# Substitutions in a nanobody directed at ribonuclease VapC

The target was ribonuclease VapC from Actinomycetes: MPEAVLDNSAYARIRTTPAVRDAVLEYVGSPLHTLRSVLVQRMEIGVSARDVAEYDAGMSVLAGMPVLPQTDAVVAVAHEMQRALVQRGTHRGPKVVDVVIAATALVHDAEVLHYDADYDLIADAEPRLRTRWVVPRGSVA

The starting nanobody, numbered sequentially along its chain, was: EVQLVESGGGLVQTGDSLRLSCAASGSSVIPNLMAWFRQAPGKQRELVARVNVFGATEYADFAKVRFTISRDTAKQTVYLQMSSLRPEDTAVYYCAVTILFAEYWGQGTQVTVSS

The predicted pose of the binder on its target:
Amino acid sequence: MPEAVLDNSAYARIRTTPAVRDAVLEYVGSPLHTLRSVLVQRMEIGVSARDVAEYDAGMSVLAGMPVLPQTDAVVAVAHEMQRALVQRGTHRGPKVVDVVIAATALVHDAEVLHYDADYDLIADAEPRLRTRWVVPRGSVA
Amino acid sequence: EVQLVESGGGLVQTGDSLRLSCAASGSSVIPNLMAWFRQAPGKQRELVARVNVFGATEYADFAKVRFTISRDTAKQTVYLQMSSLRPEDTAVYYCAVTILFAEYWGQGTQVTVSS
């Protein structure tokens, strides 16, 4: 079944941006699609919480998206991706967390559903990575 | 498409017990919150109980002693065990789930408690 990781760039917009909310809800409303999560992505969402109640609510949402394991293969692919970005001179653009998310997605044959141009840079460096803008780039803030 | 299937309502006598069930389907994401609400004739819909994916619960004051909410995550099903029913518990009971901040509602099931 097609699996996706919902990057924080898309996740954070669900509450504030109706077009993103509708796109994500349409994606998860298909029985053919599955959302998964990644440890560092969960932690990035968690650090944004303003208090324990907001933190617990966020973790409750993420618990509905089972974690993709960070195996030795993920470690190797993350370093390969970073090396490829260095070769292109674009390695300072994407956050380290984005590269770890991308590597985890690639190893587990999942796509990254996002609203962050840095994933275009990662995909240029690693064409096997599947990425998708949750809504067209530039269509929302 | 998200679908909620409620069951377990009916006509019972004062003092009886009744168990409501609601199965959620059509989403690849486990609901982060599952809840029961009720609405008596001429009254506003009110929370009865809710449970999150970690099993943490919240009950309305009238439900704390007599009602128990639980969920079976493998079946994506939420239950409301109602004990010591009273005529004032007569209402349409609605299942509600929250997926990614969107709320989905069942059609409701009638519970009628006679004297």

All structures and binding outcomes described here were predicted computationally, and none was measured.

## L100A

The L100A mutant was predicted to bind more weakly than the starting design, which remained the template. In the binder's CDR3, L100 had rested against L25 and V28 of a target helix. With alanine, the complex could not be modelled reliably, perhaps because a methyl group was too short to cover this hydrophobic patch.

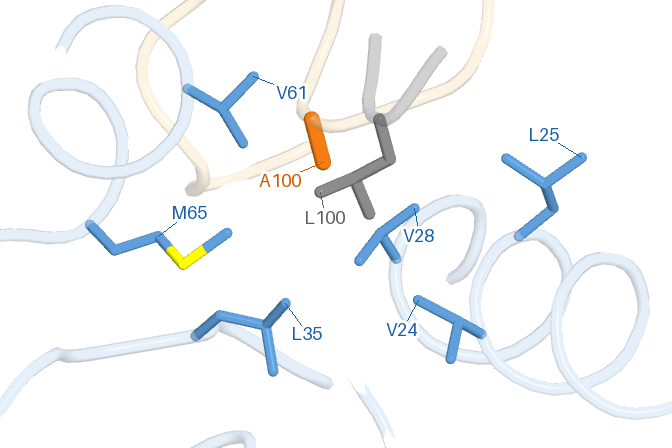
L100A near target V24, L25 and V28, with the old side chain in gray, the new in orange and target residues in blue. Here and below, any dashes link polar atoms that lie close in one sampled model; only those that persist from model to model count as bonds in the text.

## I30L, N32R and N52S

Together, I30L, N32R and N52S had a negative predicted effect and were dropped. In CDR1, I30 had formed a backbone hydrogen bond with target G64, and N32 had engaged target S60 and V61, while N52 in CDR2 only grazed S60. The mutant had no dependable placement. Arginine may have been too bulky, but its contribution was not isolated.

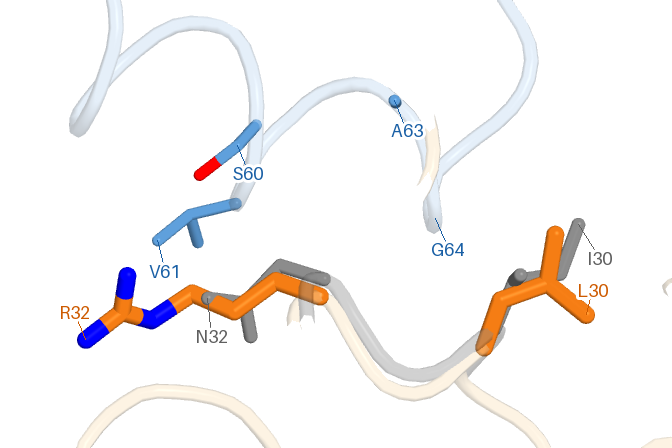
N32R and I30L beside target S60, V61, A63 and G64.

## S28T

S28T left predicted binding essentially unchanged, so the template kept serine. Both residues at this CDR1 position hydrogen-bonded to the backbone of target V28 and H33. Threonine added contact with target P31, H33 and T34, including a backbone hydrogen bond to T34. The lack of benefit suggested that serine already supplied the useful interactions.

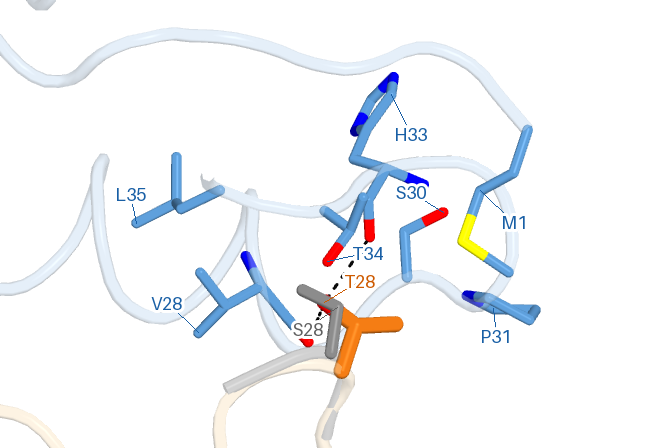
S28T among target V28, P31, H33 and T34.

## G26F

The G26F mutant was expected to be a weaker binder and was set aside. G26 in CDR1 had only brushed target V28 and G29, yet no reliable complex emerged with phenylalanine. The contacts did not explain this, although the loop may have needed glycine's small size or backbone freedom.

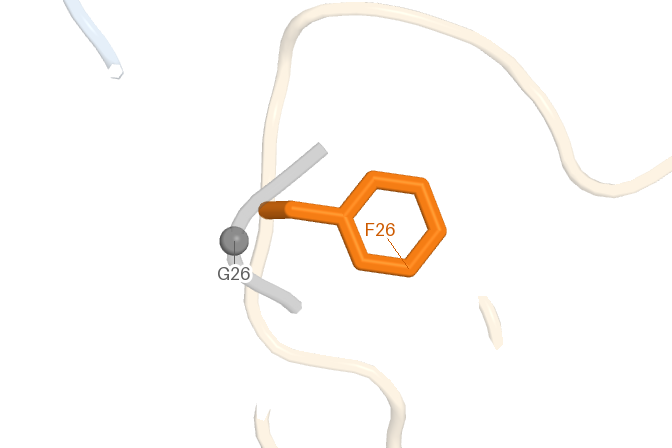
G26F, with no target residue close enough to be drawn.

## S28T, N32V and F101E

Combining S28T, N32V and F101E gave weaker predicted binding, and the template stood. The binder could no longer be positioned with confidence. Its CDR3 residue F101 had lain against target Y11, I14, R15 and V61, a largely nonpolar site where burying glutamate could be costly despite the nearby arginine. Valine also removed the binder's amide beside target S60. Since S28T alone had been neutral, N32V and F101E were the likelier causes.

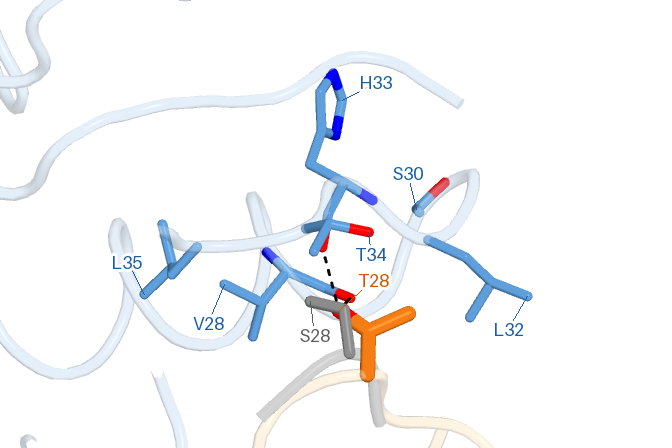
S28T with target V28, H33, T34 and L35.

## G26N, N32D and F101L

A mutant carrying G26N, N32D and F101L was predicted to bind more weakly and was not retained. Its placement was too uncertain for new contacts to be assigned. Leucine may have filled the site around target Y11 and I14 less fully than the aromatic ring, but the loss of binder G26 or the new charge near target S60 could also have contributed.

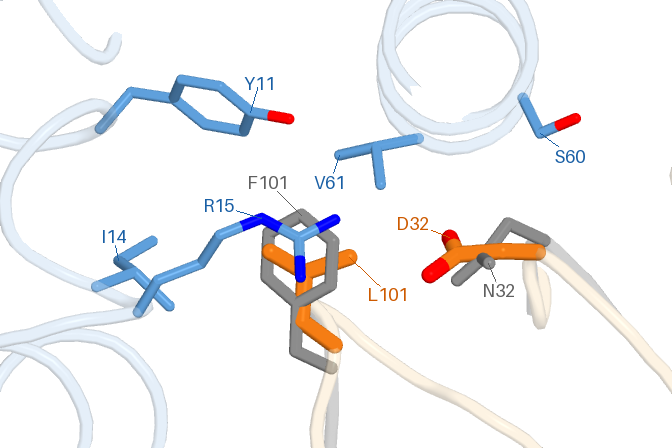
F101L and N32D with target Y11, I14, R15, S60 and V61.

## V53L

The V53L mutant was predicted to bind more tightly and became the template. V53 in CDR2 had touched target S60 and A63. Leucine kept the A63 contact and hydrogen-bonded to S60 through its backbone, while binder L100 moved from target L25 and V28 to M65. Because leucine's side chain cannot form hydrogen bonds, its extra length probably helped by changing how the loop sat on the helix.

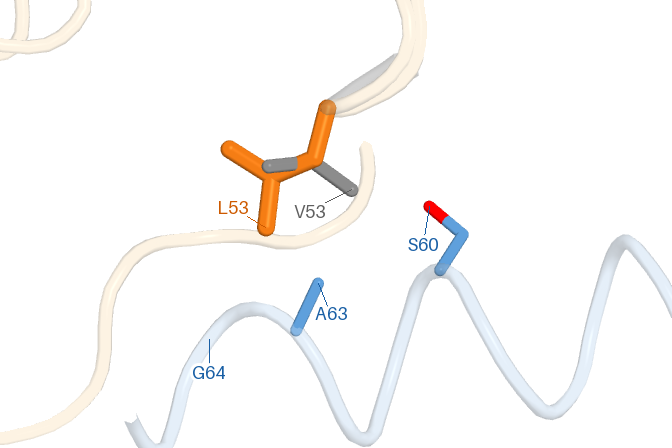
V53L beside target S60, A63 and G64.

## S27Y, I30Y and N32D

The predicted effect of S27Y, I30Y and N32D was about neutral, and none was kept. Binder Y27 remained peripheral, and Y30 reproduced isoleucine's interactions with target G64, so neither ring found much new surface. Binder D32 still touched target S60 and V61 but lacked the backbone hydrogen bond to S60. Elsewhere, a hydrogen bond to target T34 appeared and one to target G29 disappeared, so gains and losses may have cancelled.

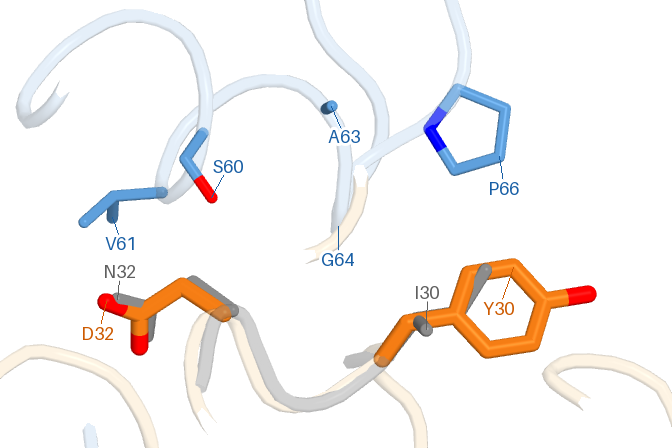
N32D and I30Y near target S60, V61, G64 and P66.

## V29L, N32E and F54L

With V29L, N32E and F54L, the nanobody was expected to be a stronger binder, and all three entered the template. Binder L29 retained target V28 and M65 but gave up L35 and G64. Binder E32 preserved asparagine's interactions with target S60 and V61, and binder L54 kept target M59 and S60 while losing A63.

Elsewhere, backbone hydrogen bonds to target G29 and G64 were lost, and binder L100 left target M65 for I14, V24 and L25. Better burial of this leucine may have outweighed the losses, though no single substitution could be credited.

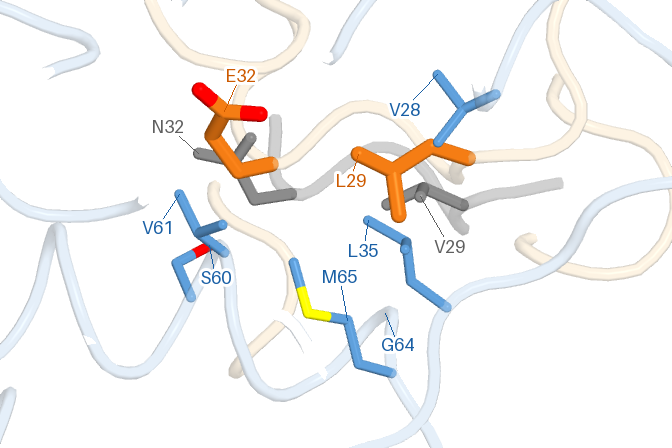
V29L and N32E with target V28, S60, V61 and M65.

## L29R

L29R had a negative predicted effect, so leucine stayed. Arginine maintained contact with target V28 and M65 and added a hydrogen bond to the backbone of target G64. That bond presumably did not repay the cost of drawing a charged group out of water and placing it beside hydrophobic residues.

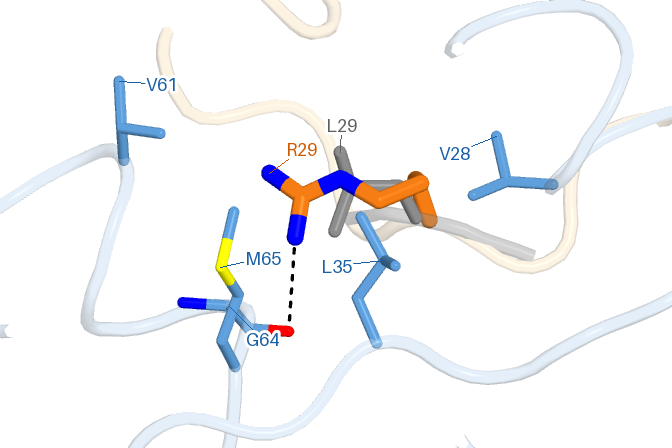
L29R among target V28, G64 and M65.

## E32I

The E32I mutant was predicted to bind much more weakly and was discarded. Binder E32 had lain against target S60 and V61, with a backbone hydrogen bond to S60, whereas isoleucine yielded no trustworthy complex. A nonpolar side chain branched close to the backbone may have disturbed this arrangement, consistent with the earlier mutant containing N32V.

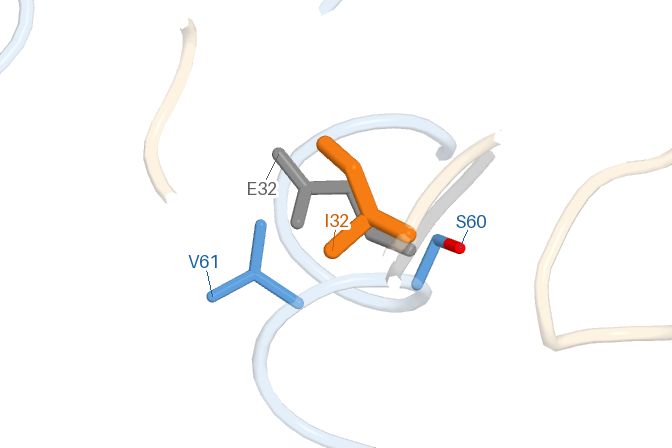
E32I beside target S60 and V61.

## I99L

The predicted effect of I99L was positive, and it was carried forward. I99 in CDR3 had scarcely reached target L25, whereas leucine settled against it, although binder F101 lost contact with target Y11. As the two side chains are isomers, the gain probably reflected a better fit of shape.

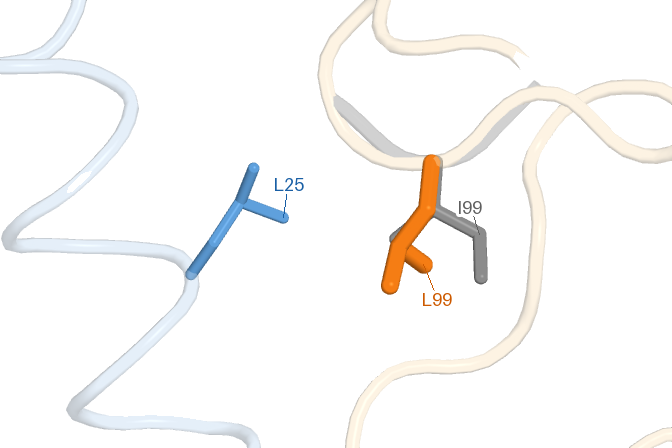
I99L next to target L25.

## L53V

The reversion L53V was expected to give a much weaker binder, and the template kept leucine. Valine still touched target S60 and A63, but the backbone hydrogen bond to S60 vanished. Binder N52 also lost S60, and binder L54 shifted from target M59 and S60 to A63. Renewed contact between binder F101 and target Y11 did not compensate. L53 thus appeared to hold the neighbouring CDR2 residues against the helix.

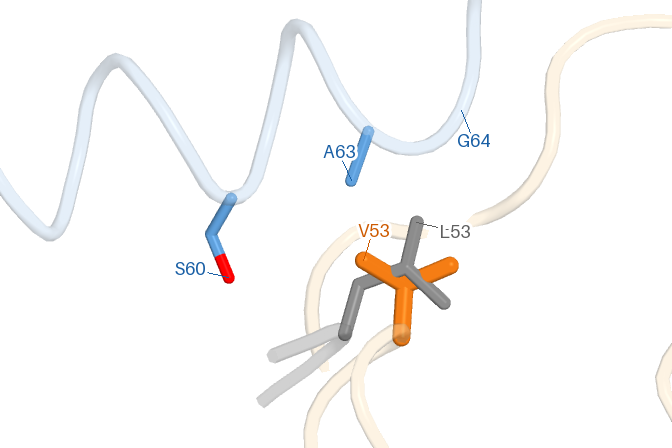
L53V with target S60, A63 and G64.

## S28T

On the updated template, S28T made no appreciable difference to predicted binding and was not adopted. The hydrogen bonds to target V28 and H33 persisted, and threonine again added contact with target P31, H33 and T34. Covering more of this target loop seemed to offer little.

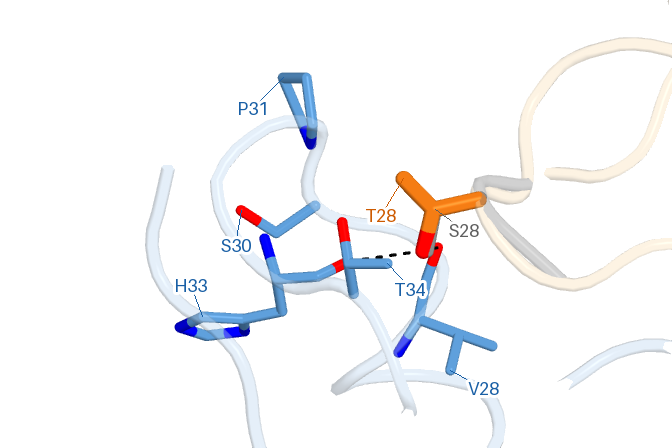
S28T near target V28, P31, H33 and T34.

## S28T, E32N and L53V

The mutant combining S28T, E32N and L53V was predicted to bind far more weakly, leaving the template unchanged. Binder T28 kept serine's hydrogen bonds, and N32 matched glutamate's contacts. Binder V53, however, lacked the backbone hydrogen bond to target S60, and L54 lost target M59. L53V was the likeliest cause, having produced a large predicted loss by itself.

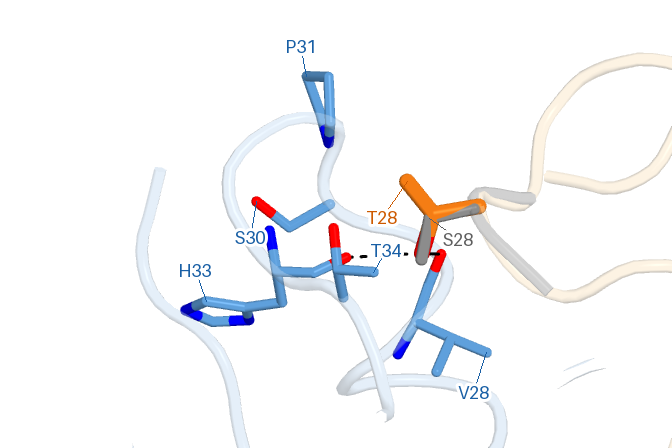
S28T alongside target V28, P31 and H33.

## I30N

The I30N mutant was expected to be a stronger binder and replaced the template. Binder I30 had leaned on target G64. Asparagine made no persistent target contact, and binder L29 reached G64 instead. These changes did not clearly explain the gain, though a polar residue may have suited an exposed position and let its neighbour settle.

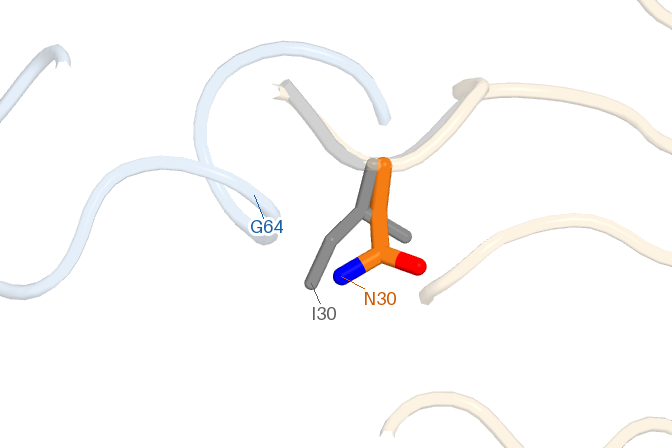
I30N near target G64.

## N52E, L54I and Y104L

N52E, L54I and Y104L together had a strongly negative predicted effect and were rejected. Binder N52 had contacted target S60, L54 had covered target M59 and S60, and Y104 in CDR3 had skimmed target L25. None of the replacements held a stable contact, and binder E32 and L53 both lost their backbone hydrogen bonds to S60. Disruption around S60 probably explained the result, but the substitutions were not tested separately.

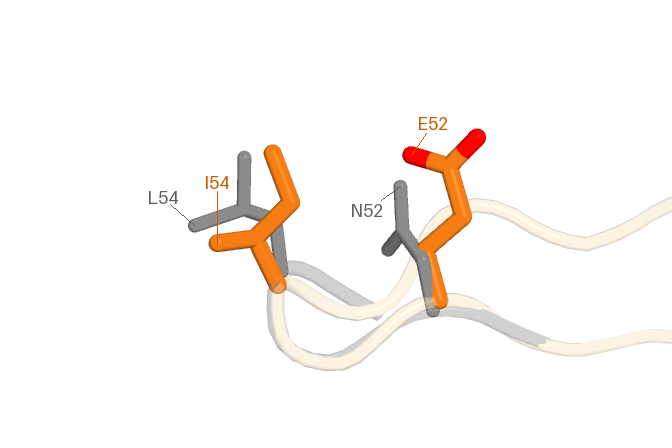
L54I and N52E, with the old binder laid onto the new pose and no target residue close enough to be drawn.

## The final design and what the predictions favored

The best design was the I30N mutant, which also carried V29L, N32E, V53L, F54L and I99L: EVQLVESGGGLVQTGDSLRLSCAASGSSLNPELMAWFRQAPGKQRELVARVNLLGATEYADFAKVRFTISRDTAKQTVYLQMSSLRPEDTAVYYCAVTLLFAEYWGQGTQVTVSS

It was predicted to bind far more tightly than the starting nanobody, and its interface was modelled with confidence.

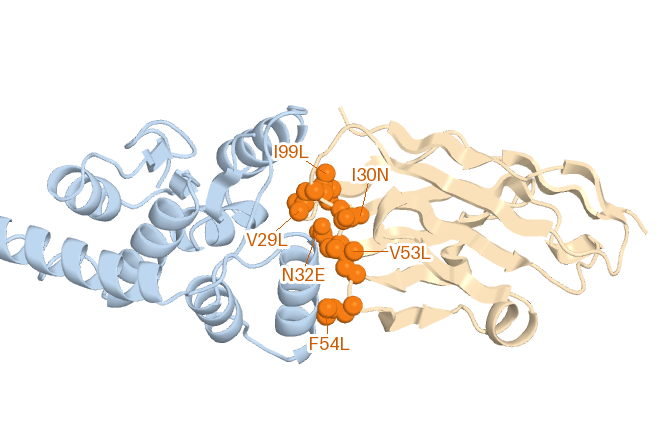
The final complex, with the target in pale blue, the binder in pale orange and side chains that differ from the start as orange spheres.

The predictions favored hydrophobic side chains, particularly leucine, on the target's nonpolar surface. In CDR3, L99 met target L25, L100 covered target I14, V24 and L25, and F101 lay against target Y11, I14, R15 and V61. In CDR1, L29 contacted target V28, G64 and M65, while serine or threonine at binder position 28 bonded to the target backbone.

Around target S60, the predictions favored backbone hydrogen bonds from binder E32 and L53, supported by N52 and L54. Leucine was clearly preferred to valine at binder position 53. Position 32 accommodated glutamate, asparagine or, in one combination, aspartate, and position 30 did better with asparagine than with isoleucine.

The predictions argued against arginine at binder position 29, isoleucine at 32, alanine at 100 and phenylalanine at 26. Replacing F101 also appeared unfavorable, although it was only tried alongside other substitutions. Added contacts alone did not ensure tighter predicted binding, which seemed to depend more on well-fitted nonpolar side chains and on keeping the loops seated around target S60.